An exposed phenylalanine sits on a helix in the middle of the binding site, with serines on one side and a glutamate on the other. It belongs to the target, an HTH arsR-type domain-containing protein from Candidatus Gottesmanbacteria, and the binder is a 93-residue minibinder. All structures and outcomes here are computed, so treat them as plausible predictions that no experiment has checked.

Target: MINLRCRKCLITASDSSRLFILEYLKKIDREATVNEVVKKLTLRQPTVTFHINKLASVGLIKKRKTGRQVFLKAHLRSSGCSQCILHN

Starting binder: SLLDELIESGKFDEAVENGELPASFVARYGSHVELDEDMSDKEMAKGLMYNFIRSVRYFKENRDKMSAEQRRDRVAALRRQFEIAYRFAKANQ

Co-folded model of the target and the binder:
């Protein structure tokens, strides 16, 4: 059963670059810098940042800014997300 | 079903890498759908599959710019994208 809150997340993750970013962050299970993510893709940093911001806007990832560094982590604690198809 | 056969045959990676999705799959899911969180589950499933088809086409058009490792990682992400769309479609039949 797909939670209605998960519909927005599914739409956001229905892009191969955004899904790659999410799956990479889930796999490493630690914080990563934006530059680490850029190195895994063939996209320029502004495009990667756009995708990161889309994922963050729906709560699929968290950003933590410390000085000039932006750290990224997959976020599974949104209500209902543990049952969401994206996190299984 | 067609979706089950594609997953179970182990030919998904090969089809994706060549950009040669089965013609019946493309006929069924190749029509443009702009995703909206308020649409029916049936239309949502079509839109997720349509976006998967677009992602495969993008990969085919851009794979020459990728290293072997990058291609492998992108194919894995495409497989995940398909599995998500497939699970959604199955849950809402």
């Amino acid at each position: 059963m797909i939670n209605l809150r998960c519909r927005k997340c599914l739409i956001t993750a229905s892009d191969s670059s955004r899904l790659f970013i999410l799956e990479y962050l889930k796999k490493i299970d630690r914080e990563a810098t934006v530059n680490e993510v850029v190195k895994k893709l063939t996209l320029r940093q502004p495009t990667v940042t756009f995708h990161i911001n889309k994922l963050a806007s729906v709560g699929l990832i968290k950003k933590r800014k410390t000085g000039r560094q932006v750290f990224l982590k997959a976020h599974l604690r949104s209500s209902g997300c543990s049952q969401c198809i994206l996190h299984n | 079903s067609l979706l089950d056969e594609l997953i179970e045959s182990g030919k998904f990676d090969e089809a994706v890498e060549n950009g040669e999705l089965p013609a019946s799959f493309v006929a069924r899911y190749g029509s443009h759908v702009e995703l909206d969180e308020d649409m029916s589950d049936k239309e949502m499933a079509k839109g997720l599959m349509y976006n998967f088809i677009r992602s495969v086409r993008y990969f085919k058009e851009n794979r020459d710019k990728m290293s072997a490792e990058q291609r492998r990682d992108r194919v894995a992400a495409l497989r995940r994208q398909f599995e998500i769309a497939y699970r959604f479609a199955k849950a809402n039949q």

Initially, the binder's helix 4 and the preceding loop meet the target's Arg7 to Ser14, while helix 5 runs across the target's Leu19, Phe20 and Ile85. This design is the current lead until a variant improves on it.

## Variant 1: Y58I, Q70D, R74S

Together, Y58I, Q70D and R74S are expected to reduce affinity. The binder's Arg74 hydrogen-bonds to the target's Ser16 and Ser17 and lies against Leu41, whereas the short serine only grazes Phe20. New salt bridges to the target, including Asp70 to Lys40, apparently fail to compensate, though no single edit can be blamed.

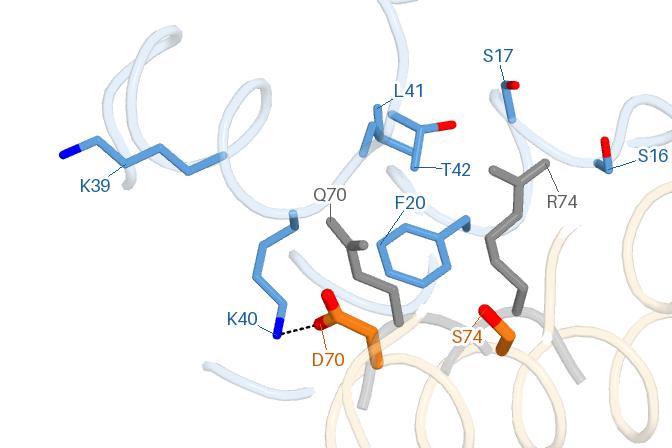
R74S and Q70D near Ser16, Ser17 and Lys40, with old side chains gray, new ones orange and target residues blue. Throughout, dashed lines are the polar contacts of just the one model drawn; some don't hold up in repeat predictions, and the text doesn't count them.

## Variant 2: I84V

I84V leaves predicted affinity essentially unchanged. One carbon shorter, valine loses the target's Leu19 but still touches Ile85 and Leu86, which seems sufficient for this hydrophobic patch.

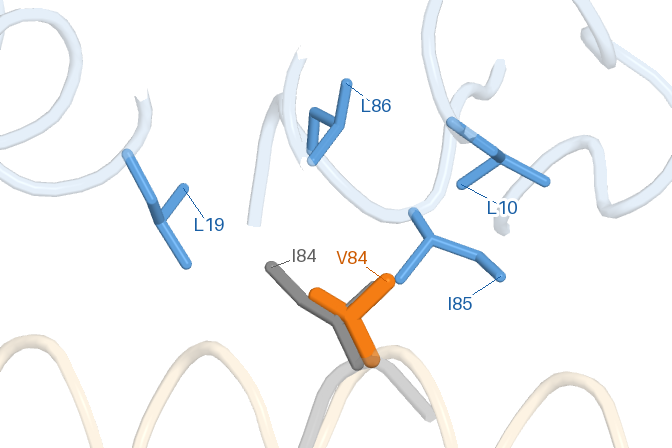
I84V beside the target's Leu19, Ile85 and Leu86.

## Variant 3: M44W

M44W gives a poorer predicted binder. Methionine in helix 4 rests against the target's Arg7, Leu10 and Ile11; tryptophan loses Leu10, and helix 5 loses contacts with the target's Leu86. The rigid ring may fit poorly enough to shift the binder.

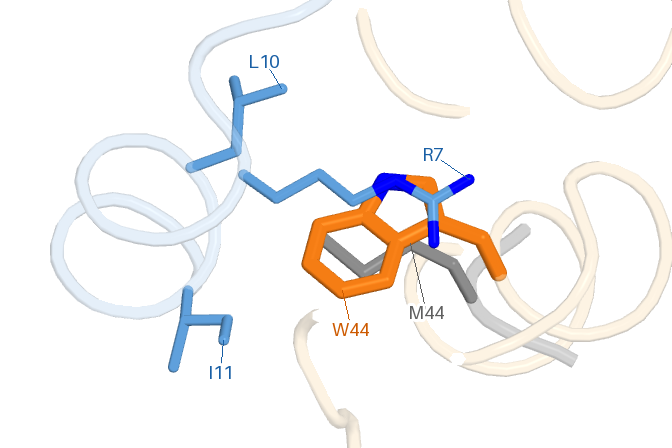
M44W with the target's Arg7, Leu10 and Ile11.

## Variant 4: D73P

With D73P, predicted affinity holds steady. Proline, early in helix 5, contacts the target's Phe20 as aspartate did. The salt bridge from the binder's Glu69 to the target's Lys40 disappears at no evident cost.

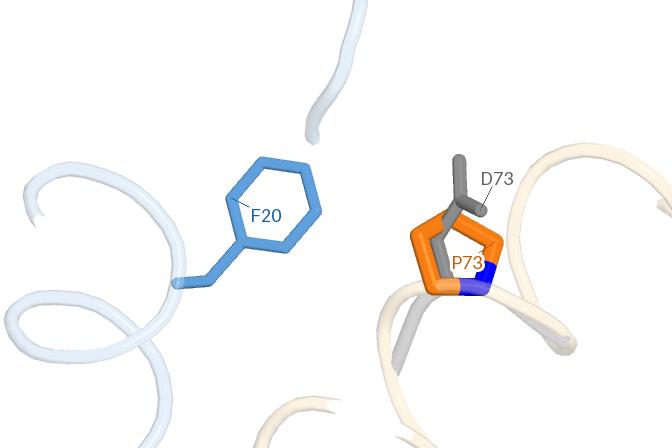
D73P next to the target's Phe20.

## Variant 5: M44L

M44L is predicted to leave the complex about as stable. Like tryptophan, leucine keeps the target's Arg7 and Ile11 and loses Leu10. That shared loss therefore seems an unlikely explanation for tryptophan's penalty, making bulk the better suspect.

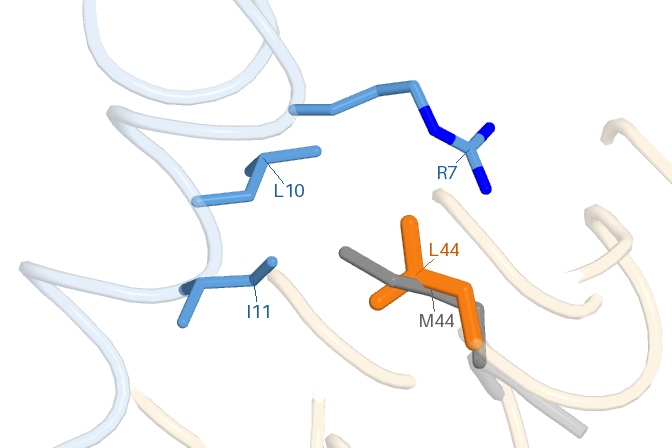
M44L with the target's Arg7, Leu10 and Ile11.

## Variant 6: S55D

S55D is expected to enhance affinity. Serine in helix 4 only brushes the target's Ser16, while aspartate packs against it and hydrogen-bonds to its backbone. Carboxylates suit the exposed backbone NH groups at the start of a helix, which may outweigh repulsion from the target's nearby Asp15.

The binder's Arg54 also gains a salt bridge to that Asp15 and a hydrogen bond to the Ser14 backbone, and its Glu37 pairs with the target's Lys8. This variant becomes the current lead.

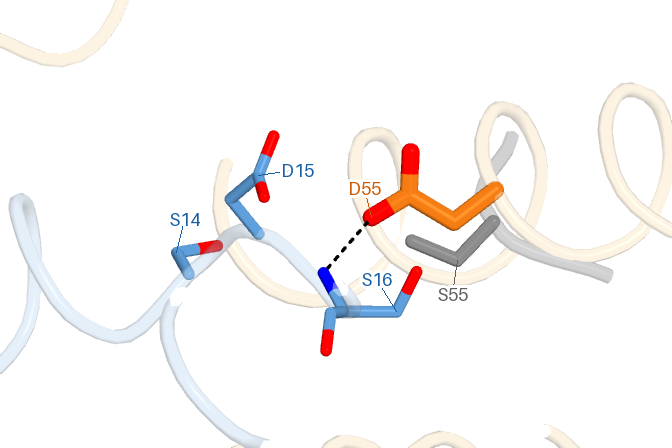
S55D beside the target's Ser14, Asp15 and Ser16.

## Variant 7: R80E

R80E makes little difference to predicted affinity. In helix 5, arginine forms a salt bridge with the target's Glu23 and hydrogen-bonds to the Leu86 and Asn88 backbones. Glutamate gives these up and faces a like charge, though it still touches Leu19. Removing arginine's repulsion with the target's Lys26 may offset some of the loss.

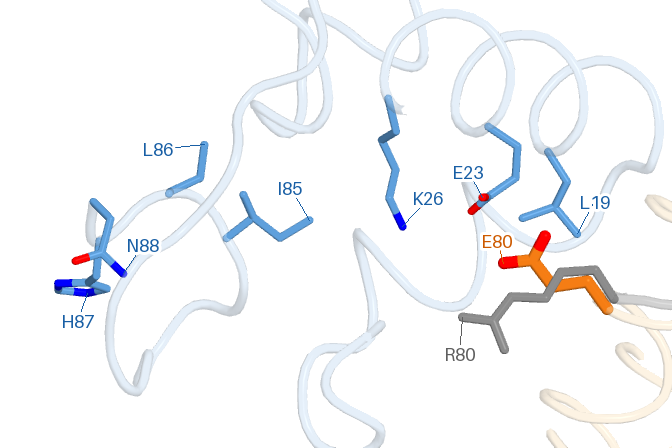
R80E among the target's Leu19, Glu23, Lys26 and Asn88.

## Variant 8: D36L, E69H, A77F

Predicted affinity decreases sharply with D36L, E69H and A77F. The binder's Leu36 remains marginal, and His69 loses the salt bridge to the target's Lys40. Position 77, an alanine against the target's Phe20, now also reaches Ser16 and Leu19, while the binder's Asn51 and Arg54 lose hydrogen bonds to Ser14. The added ring may crowd the interface, but its effect is not isolated.

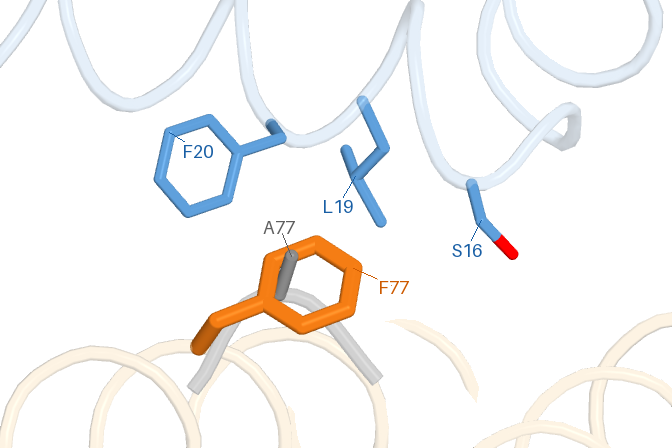
A77F against the target's Ser16, Leu19 and Phe20.

## Variant 9: R28E

R28E is neither a better nor a poorer predicted binder. Both side chains at this helix 3 position lack lasting target contact, so the charge reversal probably goes unfelt.

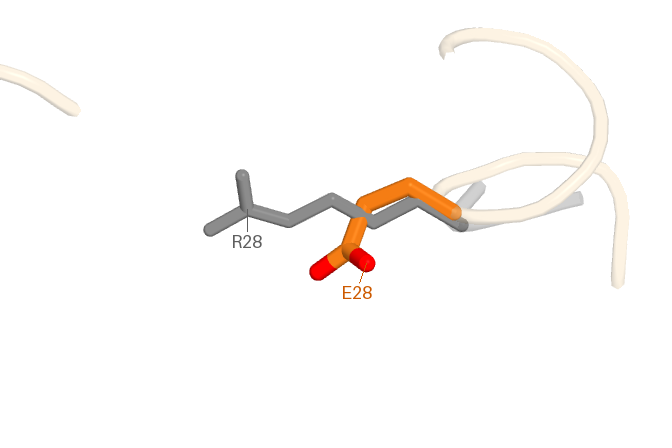
R28E, with no target residue close enough to draw.

## Variant 10: E37H, A77K, F88W

The combination of E37H, A77K and F88W is predicted to destabilize the complex greatly. The binder's His37 keeps the backbone hydrogen bond to the target's Arg7 but loses the Lys8 salt bridge, and Trp88 trades the target's Ile85 for Arg7. Lys77 gains a salt bridge to the target's Glu23, while the binder's Asp73 comes away from Phe20. Both variants that enlarge Ala77 fare badly, suggesting limited room, although each carries other edits.

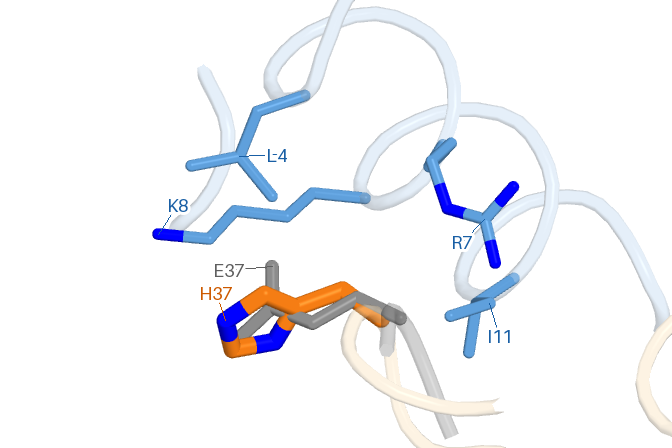
E37H near the target's Leu4, Arg7 and Lys8.

## Variant 11: Y58W, E61D, D73N

Predicted affinity increases with Y58W, E61D and D73N. In helix 4, the larger Trp58 settles against the target's Leu43, which tyrosine only skimmed; position 61 has no steady contact before or after. Asn73 keeps the target's Phe20 and adds a hydrogen bond to the Lys40 backbone, plausibly because an amide can donate where a carboxylate cannot.

The binder's Gln70 also engages the target's Lys39 backbone and Leu41. Credit cannot be divided among the edits, and all three join S55D in the current lead.

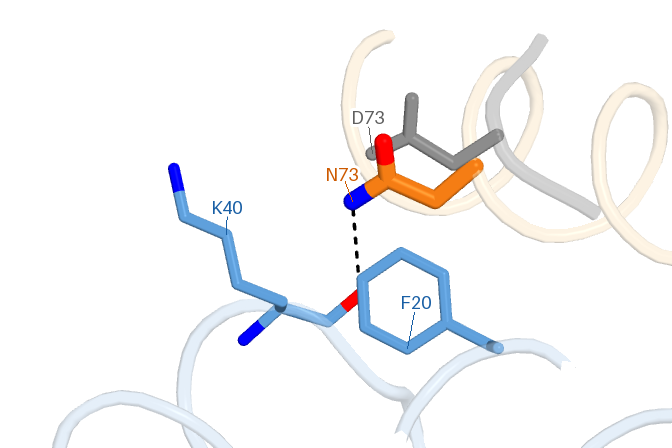
D73N with the target's Phe20 and Lys40.

## Variant 12: L48S, I84T, F88Y

L48S, I84T and F88Y yield a poorer predicted binder. Position 48 is peripheral either way, but Thr84 gives up isoleucine's packing on the target's Leu19, Ile85 and Leu86, and Tyr88 keeps Leu10 while losing Ile85. Since the similarly sized valine is tolerated at 84, added polarity on this oily patch is a plausible cause.

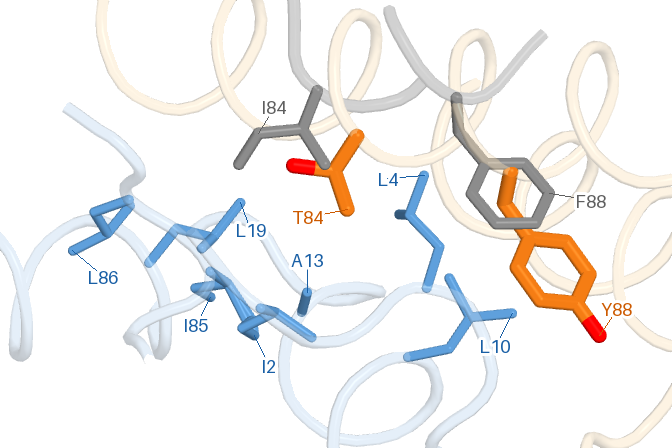
F88Y and I84T near the target's Leu10, Leu19, Ile85 and Leu86.

## Variant 13: D41I

D41I is expected to have little effect on affinity. Aspartate's salt bridge to the target's Arg7 gives way to a glancing contact. Such pairs often contribute little when water competes for both charges, which may apply here.

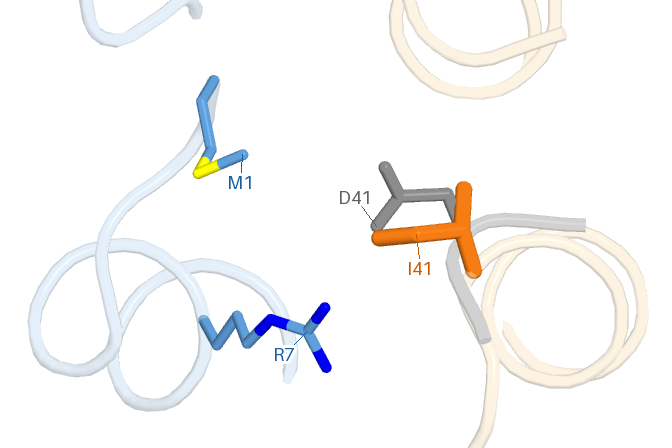
D41I near the target's Met1 and Arg7.

## Variant 14: N51R

Predicted affinity stays level with N51R. Asparagine in helix 4 hydrogen-bonds to the side chain and backbone of the target's Ser14; arginine keeps the backbone bond and extends to Ile11. The binder's Arg54 loses its own bond to Ser14, so the gains and losses may cancel.

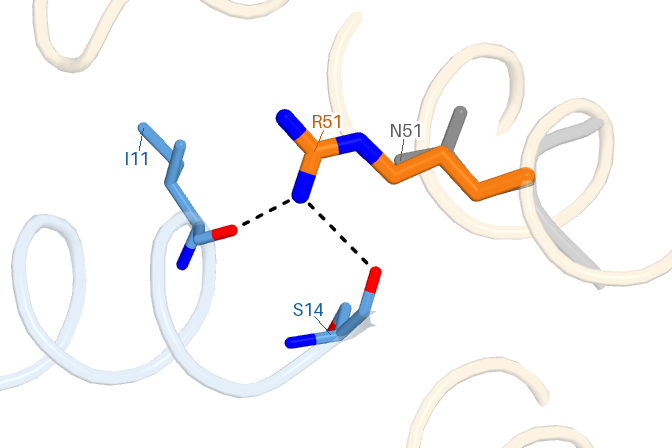
N51R beside the target's Ile11 and Ser14.

## Variant 15: D38E, R80H, R87Y

D38E, R80H and R87Y together are predicted to destabilize the complex. Glu38, in the binder's loop, picks up the target's Leu4. His80 retains packing but loses the salt bridge to the target's Glu23, and both replaced arginines surrender hydrogen bonds to the target's C-terminal backbone. Because R80E alone was tolerated in an earlier lead, losing Arg87 or both arginines may be what matters.

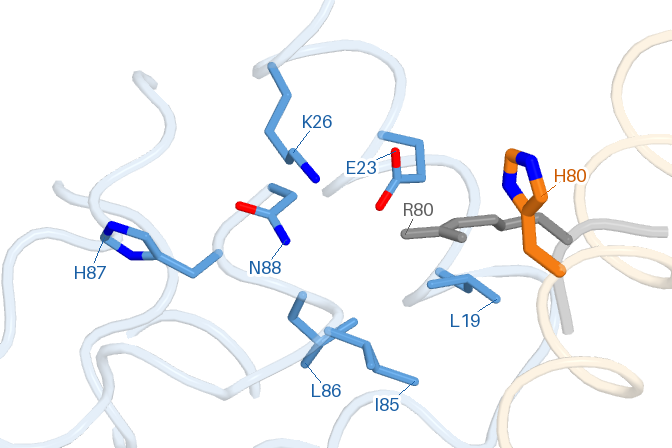
R80H among the target's Leu19, Glu23, Ile85 and Asn88.

## Variant 16: D4E, D36S, N51S

D4E, D36S and N51S give a comparable predicted binder. The binder's position 4 makes no steady contact, and position 36 stays marginal. Ser51 loses both hydrogen bonds to the target's Ser14, while the binder's Asp55 gains one to Ser16, so Asn51 appears replaceable.

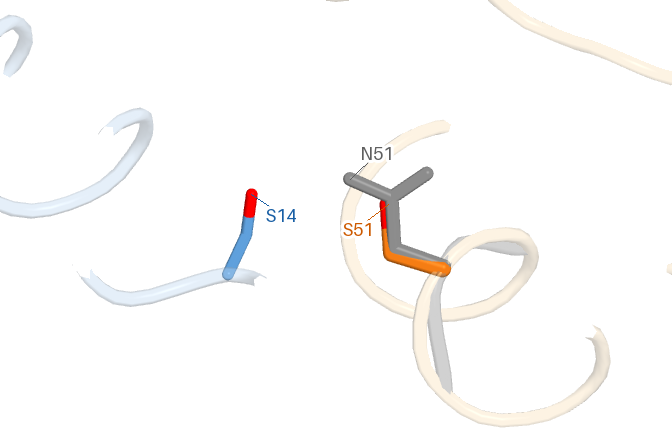
N51S next to the target's Ser14.

## The final design

The best design is variant 11, carrying S55D, Y58W, E61D and D73N. It is a far better predicted binder than the start, and its interface is modelled with confidence.

Final binder: SLLDELIESGKFDEAVENGELPASFVARYGSHVELDEDMSDKEMAKGLMYNFIRDVRWFKDNRDKMSAEQRRNRVAALRRQFEIAYRFAKANQ

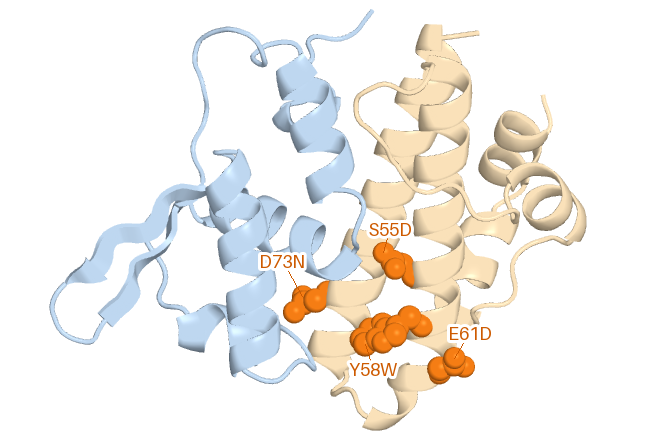
The final complex, with the target pale blue, the binder pale orange and side chains that differ from the start as orange spheres.

## What this target wants

The predictions favor hydrogen bonds around the target's Ser16 and Ser17. Aspartate at binder position 55 has the clearest support, with Arg54 and Arg74 supplying neighboring contacts. Trp58 against the target's Leu43 and Asn73 at the Lys40 backbone are favored as part of one combination.

On the hydrophobic surfaces, the predictions favor methionine or leucine at binder position 44, isoleucine or valine at 84, phenylalanine at 88, and a small residue at 77 facing the target's Phe20. Binder positions 41, 51 and 80 look more forgiving.

They argue against tryptophan at 44 and, less certainly because the edits come in groups, against enlarging Ala77, shortening Arg74, adding polarity at 84 and 88, or replacing Arg80 and Arg87 together.